Interviewer: The target is a Bacillus group-specific protein, or possibly one domain of it: MTNKVKIVTHSGGVLEVKLEDGKLIDFIQWIEQESSSVFPISVNDKKTIYLTSVSVELFSVDKEEK

The starting binder is an antibody Fv: VH: EVQLVESGGGLVQPGGSLRLSCAASGFTFSLFIMNWVRQAPGKGLEWVGQIGIKLLNYTTHYAESVKGRFTISRDDSKNSLYLQMNSLKTEDTAVYYCARRPGPFDKERNYWGQGTTVTVSS VL: DIVMTQTPLSLSVTPGQPASISCKSSQSVQDIDGYTYLNWVLQKPGQSPQRLIYEVSKRASGVPDRFSGSGSGTDFTLKISRVEAEDVGVYYCMQHRDGMTFGQGTKLEIK

Folding the sequences together gives this model.
Amino acid sequence: MTNKVKIVTHSGGVLEVKLEDGKLIDFIQWIEQESSSVFPISVNDKKTIYLTSVSVELFSVDKEEK
Amino acid sequence: EVQLVESGGGLVQPGGSLRLSCAASGFTFSLFIMNWVRQAPGKGLEWVGQIGIKLLNYTTHYAESVKGRFTISRDDSKNSLYLQMNSLKTEDTAVYYCARRPGPFDKERNYWGQGTTVTVSS
Amino acid sequence: DIVMTQTPLSLSVTPGQPASISCKSSQSVQDIDGYTYLNWVLQKPGQSPQRLIYEVSKRASGVPDRFSGSGSGTDFTLKISRVEAEDVGVYYCMQHRDGMTFGQGTKLEIK
């Protein structure tokens, strides 16, 4: 299942992506662990954004319609 | 330290029911997808099913061999995972393991319980 | 379901010699971000399973460097450069992109 996720950084950047359930859980766990690793999110075939856990201010999840 | 402890196994007749429990500690249970995995005597590991977290509406998925007969549930306030097994068959005889889904940077070797034995026999 | 297929199902190895186990998935276990949800798990006699390799090639904590994993797409390999007596057990490849499904297992014995 795919989820719509909006990520807001402390700098005011906004990233809107679709994440599979497993990747969404990985993201949440990565945030809670305050990992020093970067978290990759593919925006398209040619671009990957790498997040640091400290840069994420908030995120929202919109579940797909049943 | 991650700990998962299964209980509730036993001897049951075909067509019977049994409920397994798994008590979790040493990690934030509510943030992990949880799984049941079983191992029939002398056989390999077989995935039974999984349950998502609250954010995913506790969505469940099952192996075809158990779909319609088994139900997975969880209680995050008690750090507990459950497996309700109905219409049991002799081929359901196995050791049942509780397992958490690994995280993306998780280096842990042990994300399994010790198992609880279910025997379905006349 | 994603089906995992291992070969061989049994290995008998002289101590000090290498071993190699192949795993093939029925579909990709890599997500659109390039993360590959492929693990190798070892079950020693009388014990619960333990993770050996995660993300194709990364060793779990405490795993000796004689264990190495490789592969991509749907084809994966676990190698043991020099088998030791403590390595006996059953090796499973496992994917966790969708569910948590396992190969049939490869029993490793010392000869």
């Amino acid at each position: 299942m795919t989820n719509k996720v909006k990520i807001v950084t402390h700098s005011g950047g906004v990233l809107e992506v679709k994440l599979e359930d497993g990747k969404l859980i990985d993201f949440i766990q990565w945030i809670e662990q305050e990992s020093s690793s970067v978290f990759p999110i593919s925006v398209n075939d040619k671009k990957t954004i790498y997040l640091t856990s400290v840069s994420v201010e908030l995120f929202s999840v919109d579940k797909e319609e049943k | 330290e991650v700990q998962l402890v299964e209980s509730g196994g036993g001897l049951v007749q075909p067509g019977g029911s049994l409920r397994l429990s798994c008590a979790a500690s040493g990690f934030t249970f509510s943030l992990f997808i949880m799984n049941w995995v079983r191992q029939a005597p002398g056989k390999g590991l077989e995935w039974v099913g999984q349950i998502g977290i609250k954010l995913l509406n506790y969505t469940t998925h099952y192996a075809e061999s158990v779909k319609g007969r088994f139900t997975i549930s969880r209680d995050d306030s008690k750090n507990s995972l459950y497996l309700q097994m109905n219409s049991l068959k002799t081929e359901d005889t196995a050791v049942y393991y509780c397992a958490r889904r690994p995280g993306p940077f998780d280096k842990e070797r042990n994300y399994w319980g010790q198992g609880t034995t279910v025997t379905v026999s006349s | 379901d994603i089906v995992m297929t291992q070969t061989p199902l049994s290995l008998s190895v002289t101590p000090g010699q290498p071993a190699s186990i192949s795993c093939k998935s029925s579909q990709s276990v890599q997500d659109i971000d390039g993360y590959t949800y492929l693990n190798w798990v070892l079950q020693k006699p009388g014990q619960s399973p333990q993770r050996l390799i995660y993300e194709v090639s990364k060793r779990a904590s405490g795993v000796p460097d004689r264990f190495s994993g490789s592969g991509s797409g749907t084809d994966f390999t676990l190698k043991i450069s020099r088998v030791e007596a403590e390595d006996v057990g059953v090796y499973y490849c496992m994917q966790h992109r969708d569910g948590m499904t396992f190969g049939q297992g490869t029993k490793l014995e010392i000869k």

Where do they meet?

Designer: Mainly along the target's helix from Asp21 to Gln33 and the neighbouring strands. Numbering is sequential along each chain; binder residues carry VH or VL, and the rest are the target's. Every structure and outcome here is a computed prediction, not a measurement.

Interviewer: Tell me if VH P102N with VL Y35V compromises binding.

Designer: It doesn't; predicted binding strengthens, and this design becomes the parent, the best so far. VL Val35 rests against Lys23, whereas the tyrosine had no stable contact, and VH Asn102 gives up proline's faint touch on Asp26. Packing also appears on Lys18, Glu20 and Phe39. Neither mutation can be credited alone.

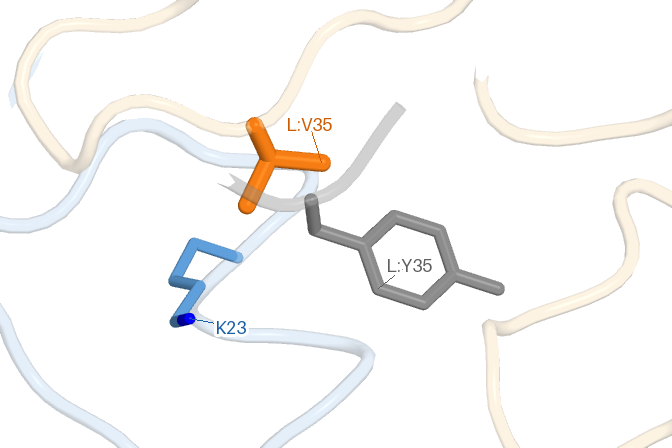
VL Y35V beside target Lys23, with the old side chain gray, the new one orange and the target blue. The close-ups each come from a single predicted structure, whose polar contacts are dashed; only those that persist from model to model count as bonds in the text.

Interviewer: Is it correct to say that VH T28L with VL D33R outperforms the parent?

Designer: No, it is predicted to underperform badly. VL Asp33 had a salt bridge to Lys23 and hydrogen bonds to Ser42, while VH Thr28 only grazed Glu32. The variant cannot be placed reliably, so repulsion between arginine and Lys23 is only a possibility.

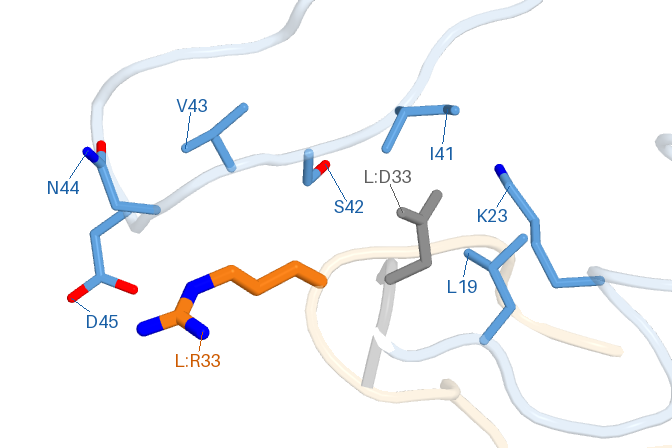
VL D33R near target Lys23, Ile41 and Ser42.

Interviewer: Does VH T28N gain or lose affinity?

Designer: Neither; predicted affinity is conserved, and the parent stays. Asparagine turns threonine's glancing contact with Glu32 into a hydrogen bond, which may only repay the cost of displacing water.

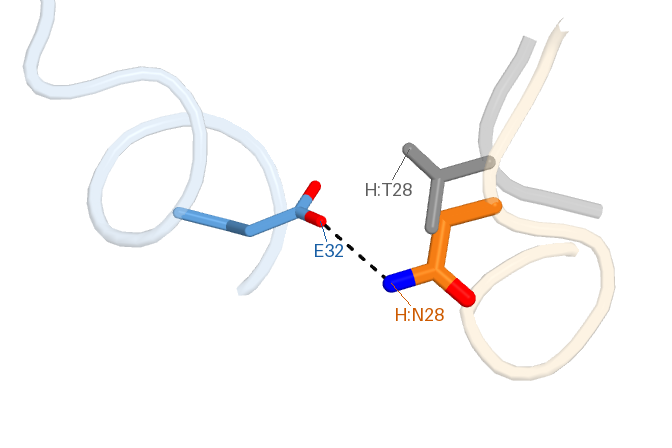
VH T28N beside target Glu32.

Interviewer: Would VH I53L with VH N57Q make binding worse or better?

Designer: Worse, by prediction. In the parent, VH Ile53 lies against Ile25 and VH Asn57 hydrogen-bonds to Lys63. Both mutations keep the chemistry but alter shape or reach. With no dependable structure for the variant, the cause stays open.

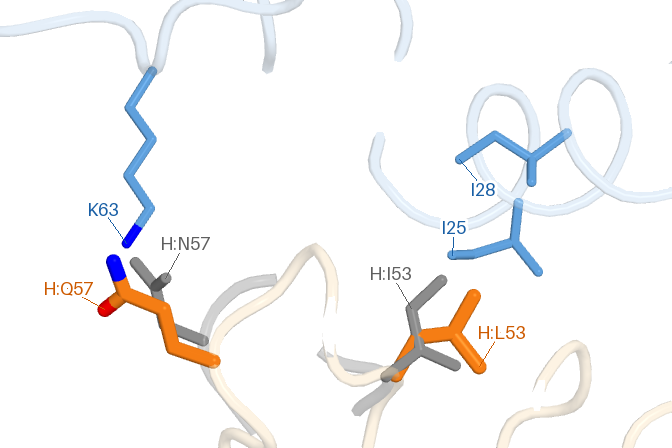
VH I53L and N57Q with target Ile25, Ile28 and Lys63.

Interviewer: How's binding affected by VL D33Q?

Designer: Very positively in the prediction, making this the new parent. Glutamine replaces the salt bridge to Lys23 with a hydrogen bond, still bonds to the Ser42 backbone, and adds packing against Leu19. The longer, neutral side chain probably fills this spot better and is less costly to bury.

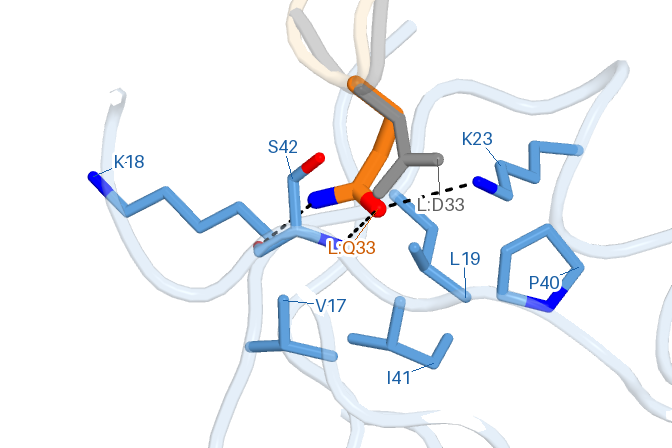
VL D33Q among target Leu19, Lys23 and Ser42.

Interviewer: Tell me if VL I32L compromises binding.

Designer: Yes, modelled binding is compromised. Leucine keeps the backbone hydrogen bond and packing with Glu20 but loses isoleucine's contact with Lys18. The VL Gln33 hydrogen bond and VL Val35 packing with Lys23 also go, suggesting that isoleucine's shape helps position the loop.

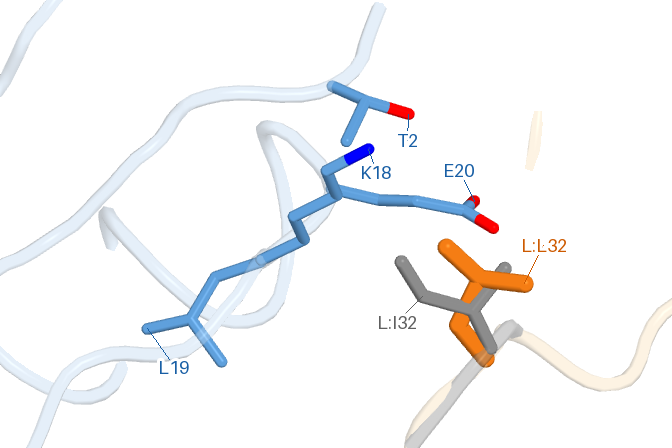
VL I32L near target Lys18 and Glu20.

Interviewer: Does the design with VH L31S, VH I33S and VL Y37N outperform the parent?

Designer: No, it is predicted to fall far short. VH Leu31 lay against Glu32, VH Ile33 covered Ile25, and VL Tyr37 hydrogen-bonded to the Lys23 backbone. Smaller polar residues plausibly surrender those contacts, though no trustworthy binding arrangement emerges to confirm it.

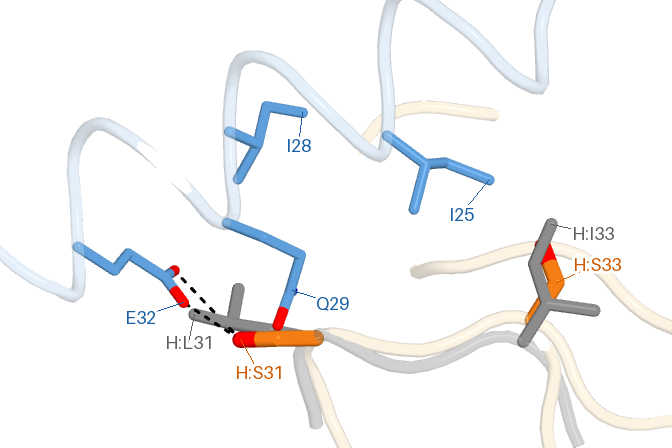
VH L31S and I33S with target Ile25, Gln29 and Glu32.

Interviewer: Is affinity gained or lost with VH F32Q, VL Q33D and VL Y37N?

Designer: Much predicted affinity is lost. The mutations remove the VH Phe32 ring from Gln29, undo the favorable VL glutamine, and replace the tyrosine that reached the Lys23 backbone. The resulting complex is too uncertain to read new contacts from.

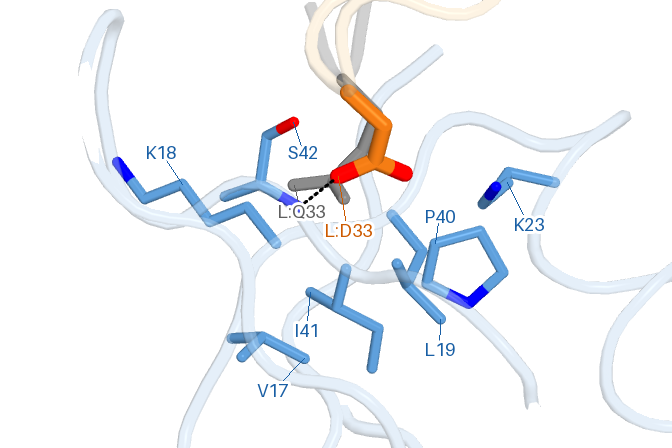
VL Q33D among target Leu19, Lys23 and Ser42.

Interviewer: Hypothetically, would VL D31M make the binder worse or better?

Designer: Far worse, as modelled, with no convincing placement on the target. VL Asp31 sits against Glu20, another negative charge, so removing it might seem helpful. The contacts don't explain this loss.

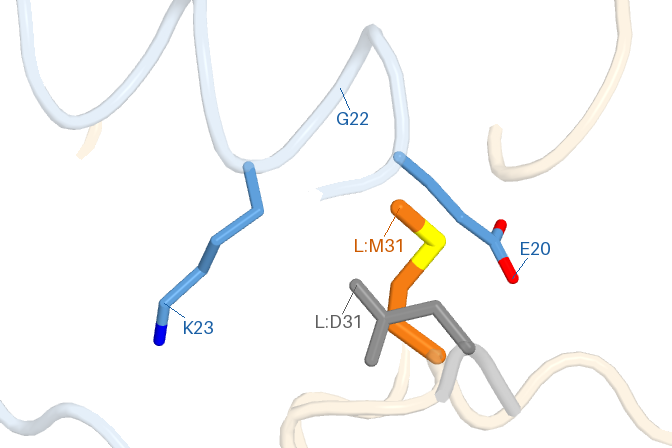
VL D31M near target Glu20, Gly22 and Lys23.

Interviewer: How's binding affected by VH L31I, F32N and G52L together?

Designer: Positively, in the prediction, and all three enter the parent. VH Ile31 keeps the backbone bond to Gln29 and contact with Glu32 while adding packing against Ile28 and Gln29. VH Asn32 hydrogen-bonds to Gln29 where phenylalanine leaned on it, and VH Leu52 just brushes Asp21 where glycine had no contact. A closer fit along the helix seems likely, but the individual contributions aren't separated.

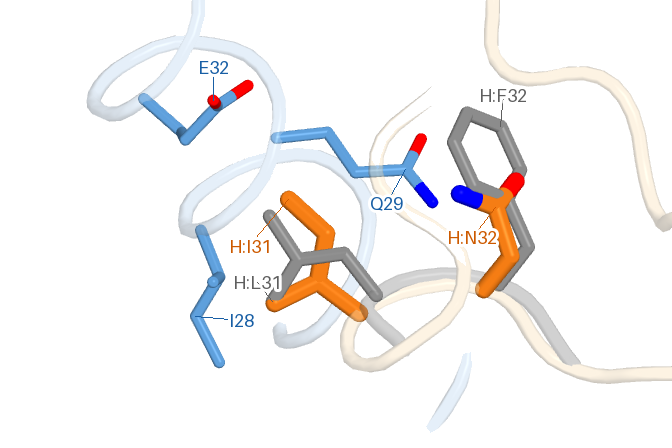
VH L31I and F32N against target Ile28, Gln29 and Glu32.

Interviewer: Tell me if VH I31L with VH I33L compromises binding.

Designer: No, predicted binding is intact, though no better, so the parent stays. VH Leu31 still reaches Ile28 and Glu32, and VH Leu33 still covers Ile25. Either hydrophobic isomer appears to serve at these positions.

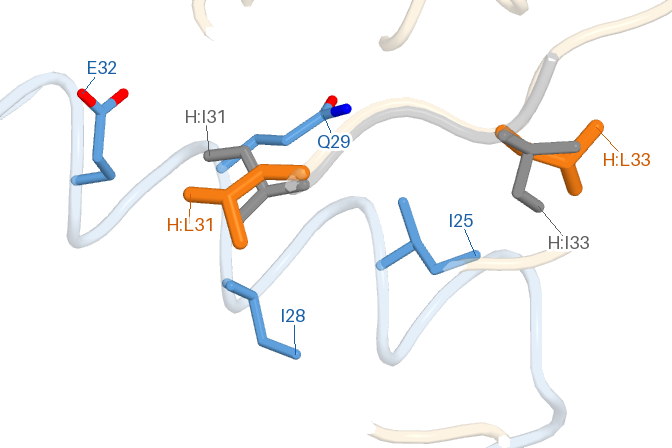
VH I31L and I33L with target Ile25, Ile28 and Glu32.

Interviewer: Is it correct that combining VH I31L, VH I53L and VL I32R beats the parent?

Designer: No, its computed binding is far weaker. Both leucines retain packing on the helix, although the backbone bond to Gln29 goes. VL Arg32 merely skims Thr2 and Glu20, losing isoleucine's packing and backbone bond, and VL Gln33 loses its bond to Lys23. That makes arginine a suspect, but VH I53L also appeared in an earlier weaker design.

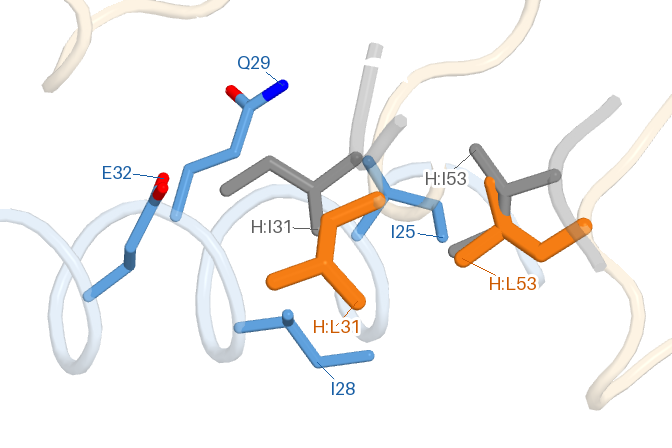
VH I31L and I53L with target Ile25, Ile28 and Gln29.

Interviewer: Explain whether VH N32Q, L55Y and L56Q together gain or lose affinity.

Designer: They lose predicted affinity. VH Gln32 keeps the bond to Gln29, VH Tyr55 keeps the backbone bond to Lys63 and adds contact with Ile28, and VH Gln56 adds a bond to Asp21. The contacts alone don't account for the loss, though replacing leucine with a polar amide against hydrophobic Ile25 may be costly.

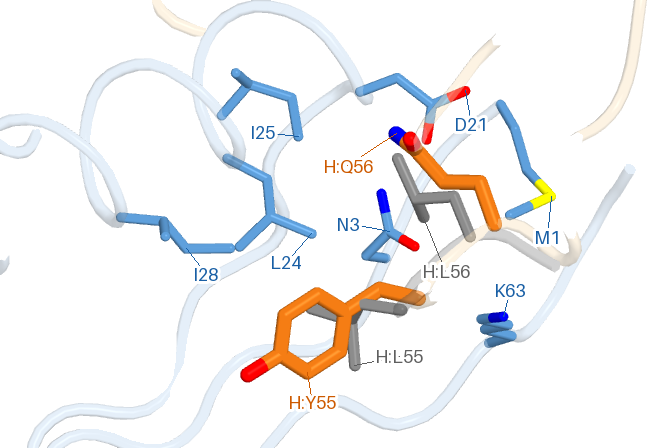
VH L56Q and L55Y near target Asp21, Ile25, Ile28 and Lys63.

Interviewer: Would VH I31R make binding worse or better?

Designer: Worse, by prediction. Arginine forms a salt bridge with Glu32 but gives up packing on Ile28 and Gln29, and VH Thr28 loses its hold on Glu32. The charge pair apparently doesn't compensate for a compact hydrophobic fit.

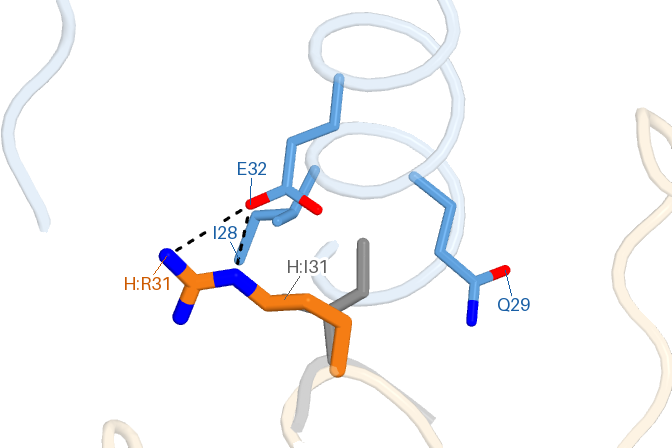
VH I31R beside target Ile28, Gln29 and Glu32.

Interviewer: How's binding affected by VH G103Y with VL V35W?

Designer: Negatively, as modelled. Where glycine hardly met the helix, VH Tyr103 contacts Gln29, Trp30 and Gln33, and VL Trp35 reaches Pro40 as well as Lys23. However, VH Thr28 loses Glu32 and VH Ile31 loses Ile28. The large rings may shift the binder off its existing contacts.

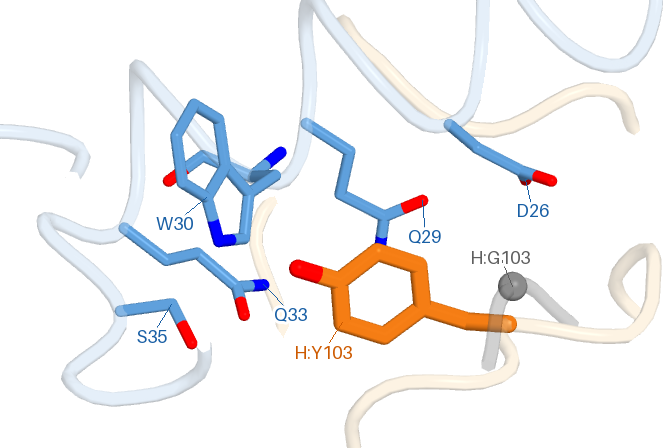
VH G103Y near target Gln29, Trp30 and Gln33.

Interviewer: Tell me if VH F105V with VL I32V and Q33N compromises binding.

Designer: Yes, predicted binding suffers severely. VH Val105 touches Gln33 instead of Trp30 and Phe39, VL Val32 loses Lys18, and VL Asn33 loses Leu19 and the bond to Lys23. All three side chains are smaller, so lost reach is a likely cause, although the blame can't be divided.

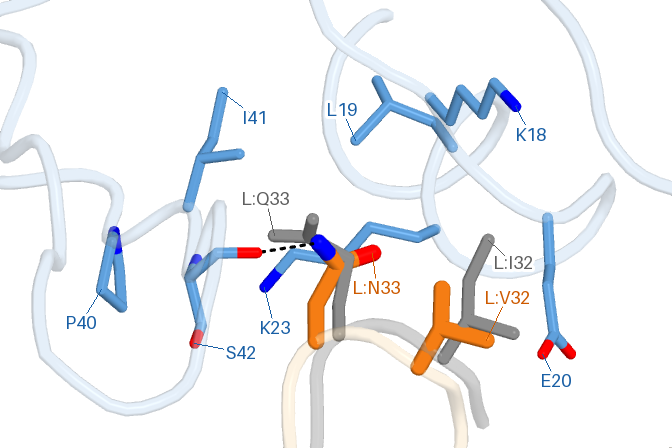
VL Q33N and I32V with target Lys18, Leu19, Lys23 and Ser42.

Interviewer: Does VL Y37F outperform the parent?

Designer: No, predicted performance is on par, and tyrosine stays. Phenylalanine cannot hydrogen-bond to the Lys23 backbone, but it settles against Gly22 and Lys23. The hydroxyl therefore seems dispensable when the ring remains.

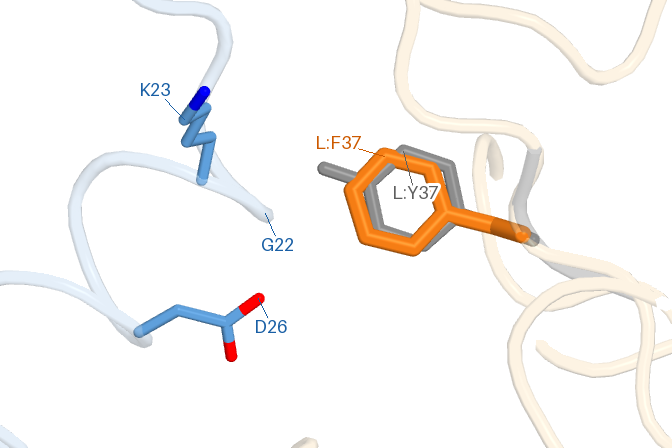
VL Y37F beside target Gly22, Lys23 and Asp26.

Interviewer: Do VH T28A, I33V and L55F together gain or lose affinity?

Designer: Neither; computed affinity is conserved, so the parent stays. VH Ala28 drops the Glu32 contacts, VH Val33 still meets Ile25, and VH Phe55 trades the backbone bond to Lys63 for packing against Ile28, Phe59 and Val61. Nearby contacts rearrange, with VH Asn32 losing its bond to Gln29. Gains and losses may cancel.

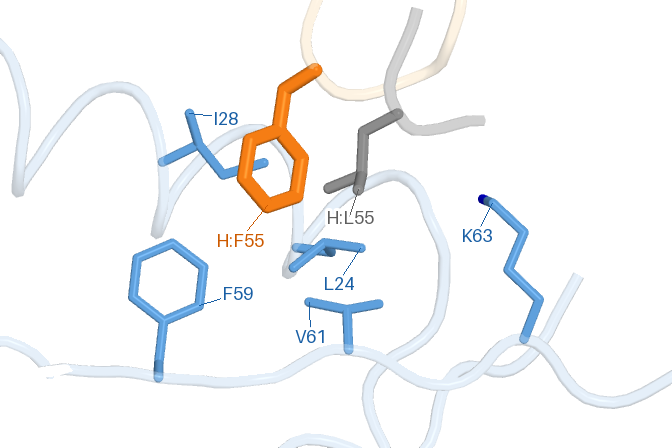
VH L55F among target Ile28, Phe59, Val61 and Lys63.

Interviewer: Which design is best overall?

Designer: The one carrying VH L31I, F32N, G52L and P102N with VL D33Q and Y35V. It is predicted to bind far better than the start, with moderate confidence in its interface.

Its sequence is: VH: EVQLVESGGGLVQPGGSLRLSCAASGFTFSINIMNWVRQAPGKGLEWVGQILIKLLNYTTHYAESVKGRFTISRDDSKNSLYLQMNSLKTEDTAVYYCARRNGPFDKERNYWGQGTTVTVSS VL: DIVMTQTPLSLSVTPGQPASISCKSSQSVQDIQGVTYLNWVLQKPGQSPQRLIYEVSKRASGVPDRFSGSGSGTDFTLKISRVEAEDVGVYYCMQHRDGMTFGQGTKLEIK

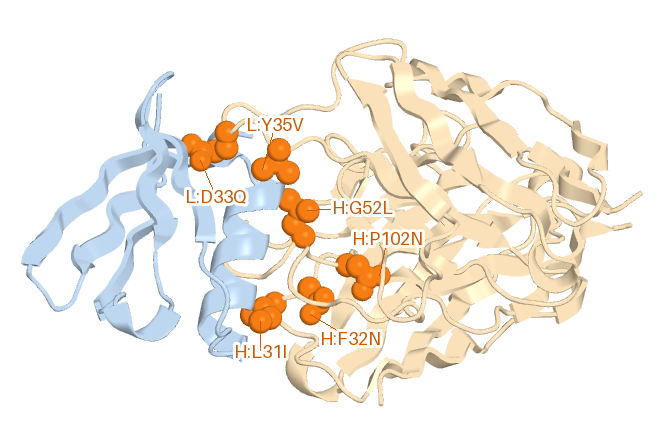
The whole final complex, with the target pale blue, the binder pale orange and side chains that differ from the start as orange spheres.

Interviewer: What does this target want from a binder?

Designer: In the first VL loop, the predictions favor VL Gln33 reaching Leu19, Lys23 and Ser42, the clearest single improvement. They also favor VL Ile32 against Lys18 and Glu20, and keeping VL Asp31 despite the neighbouring like charge. Either tyrosine or phenylalanine serves at VL position 37, while support for VL Val35 comes only from combined mutations.

Along the helix, they favor aliphatic side chains at VH positions 31 and 33, over Ile28 and Ile25. With less direct evidence, they support VH Ile53 and VH Leu56 on Ile25, and aromatic VH Phe105 against Trp30 and Phe39. The best design also has salt bridges from VH Arg101 to Asp26 and VL Arg97 to Glu20, though no mutation tests them.

The predictions disfavor arginine at VH position 31, leucine at VL position 32, methionine at VL position 31, and shrinking several central contact residues together. Extra hydrogen bonds, salt bridges or large rings bring no reliable benefit, especially when existing packing is lost along the way.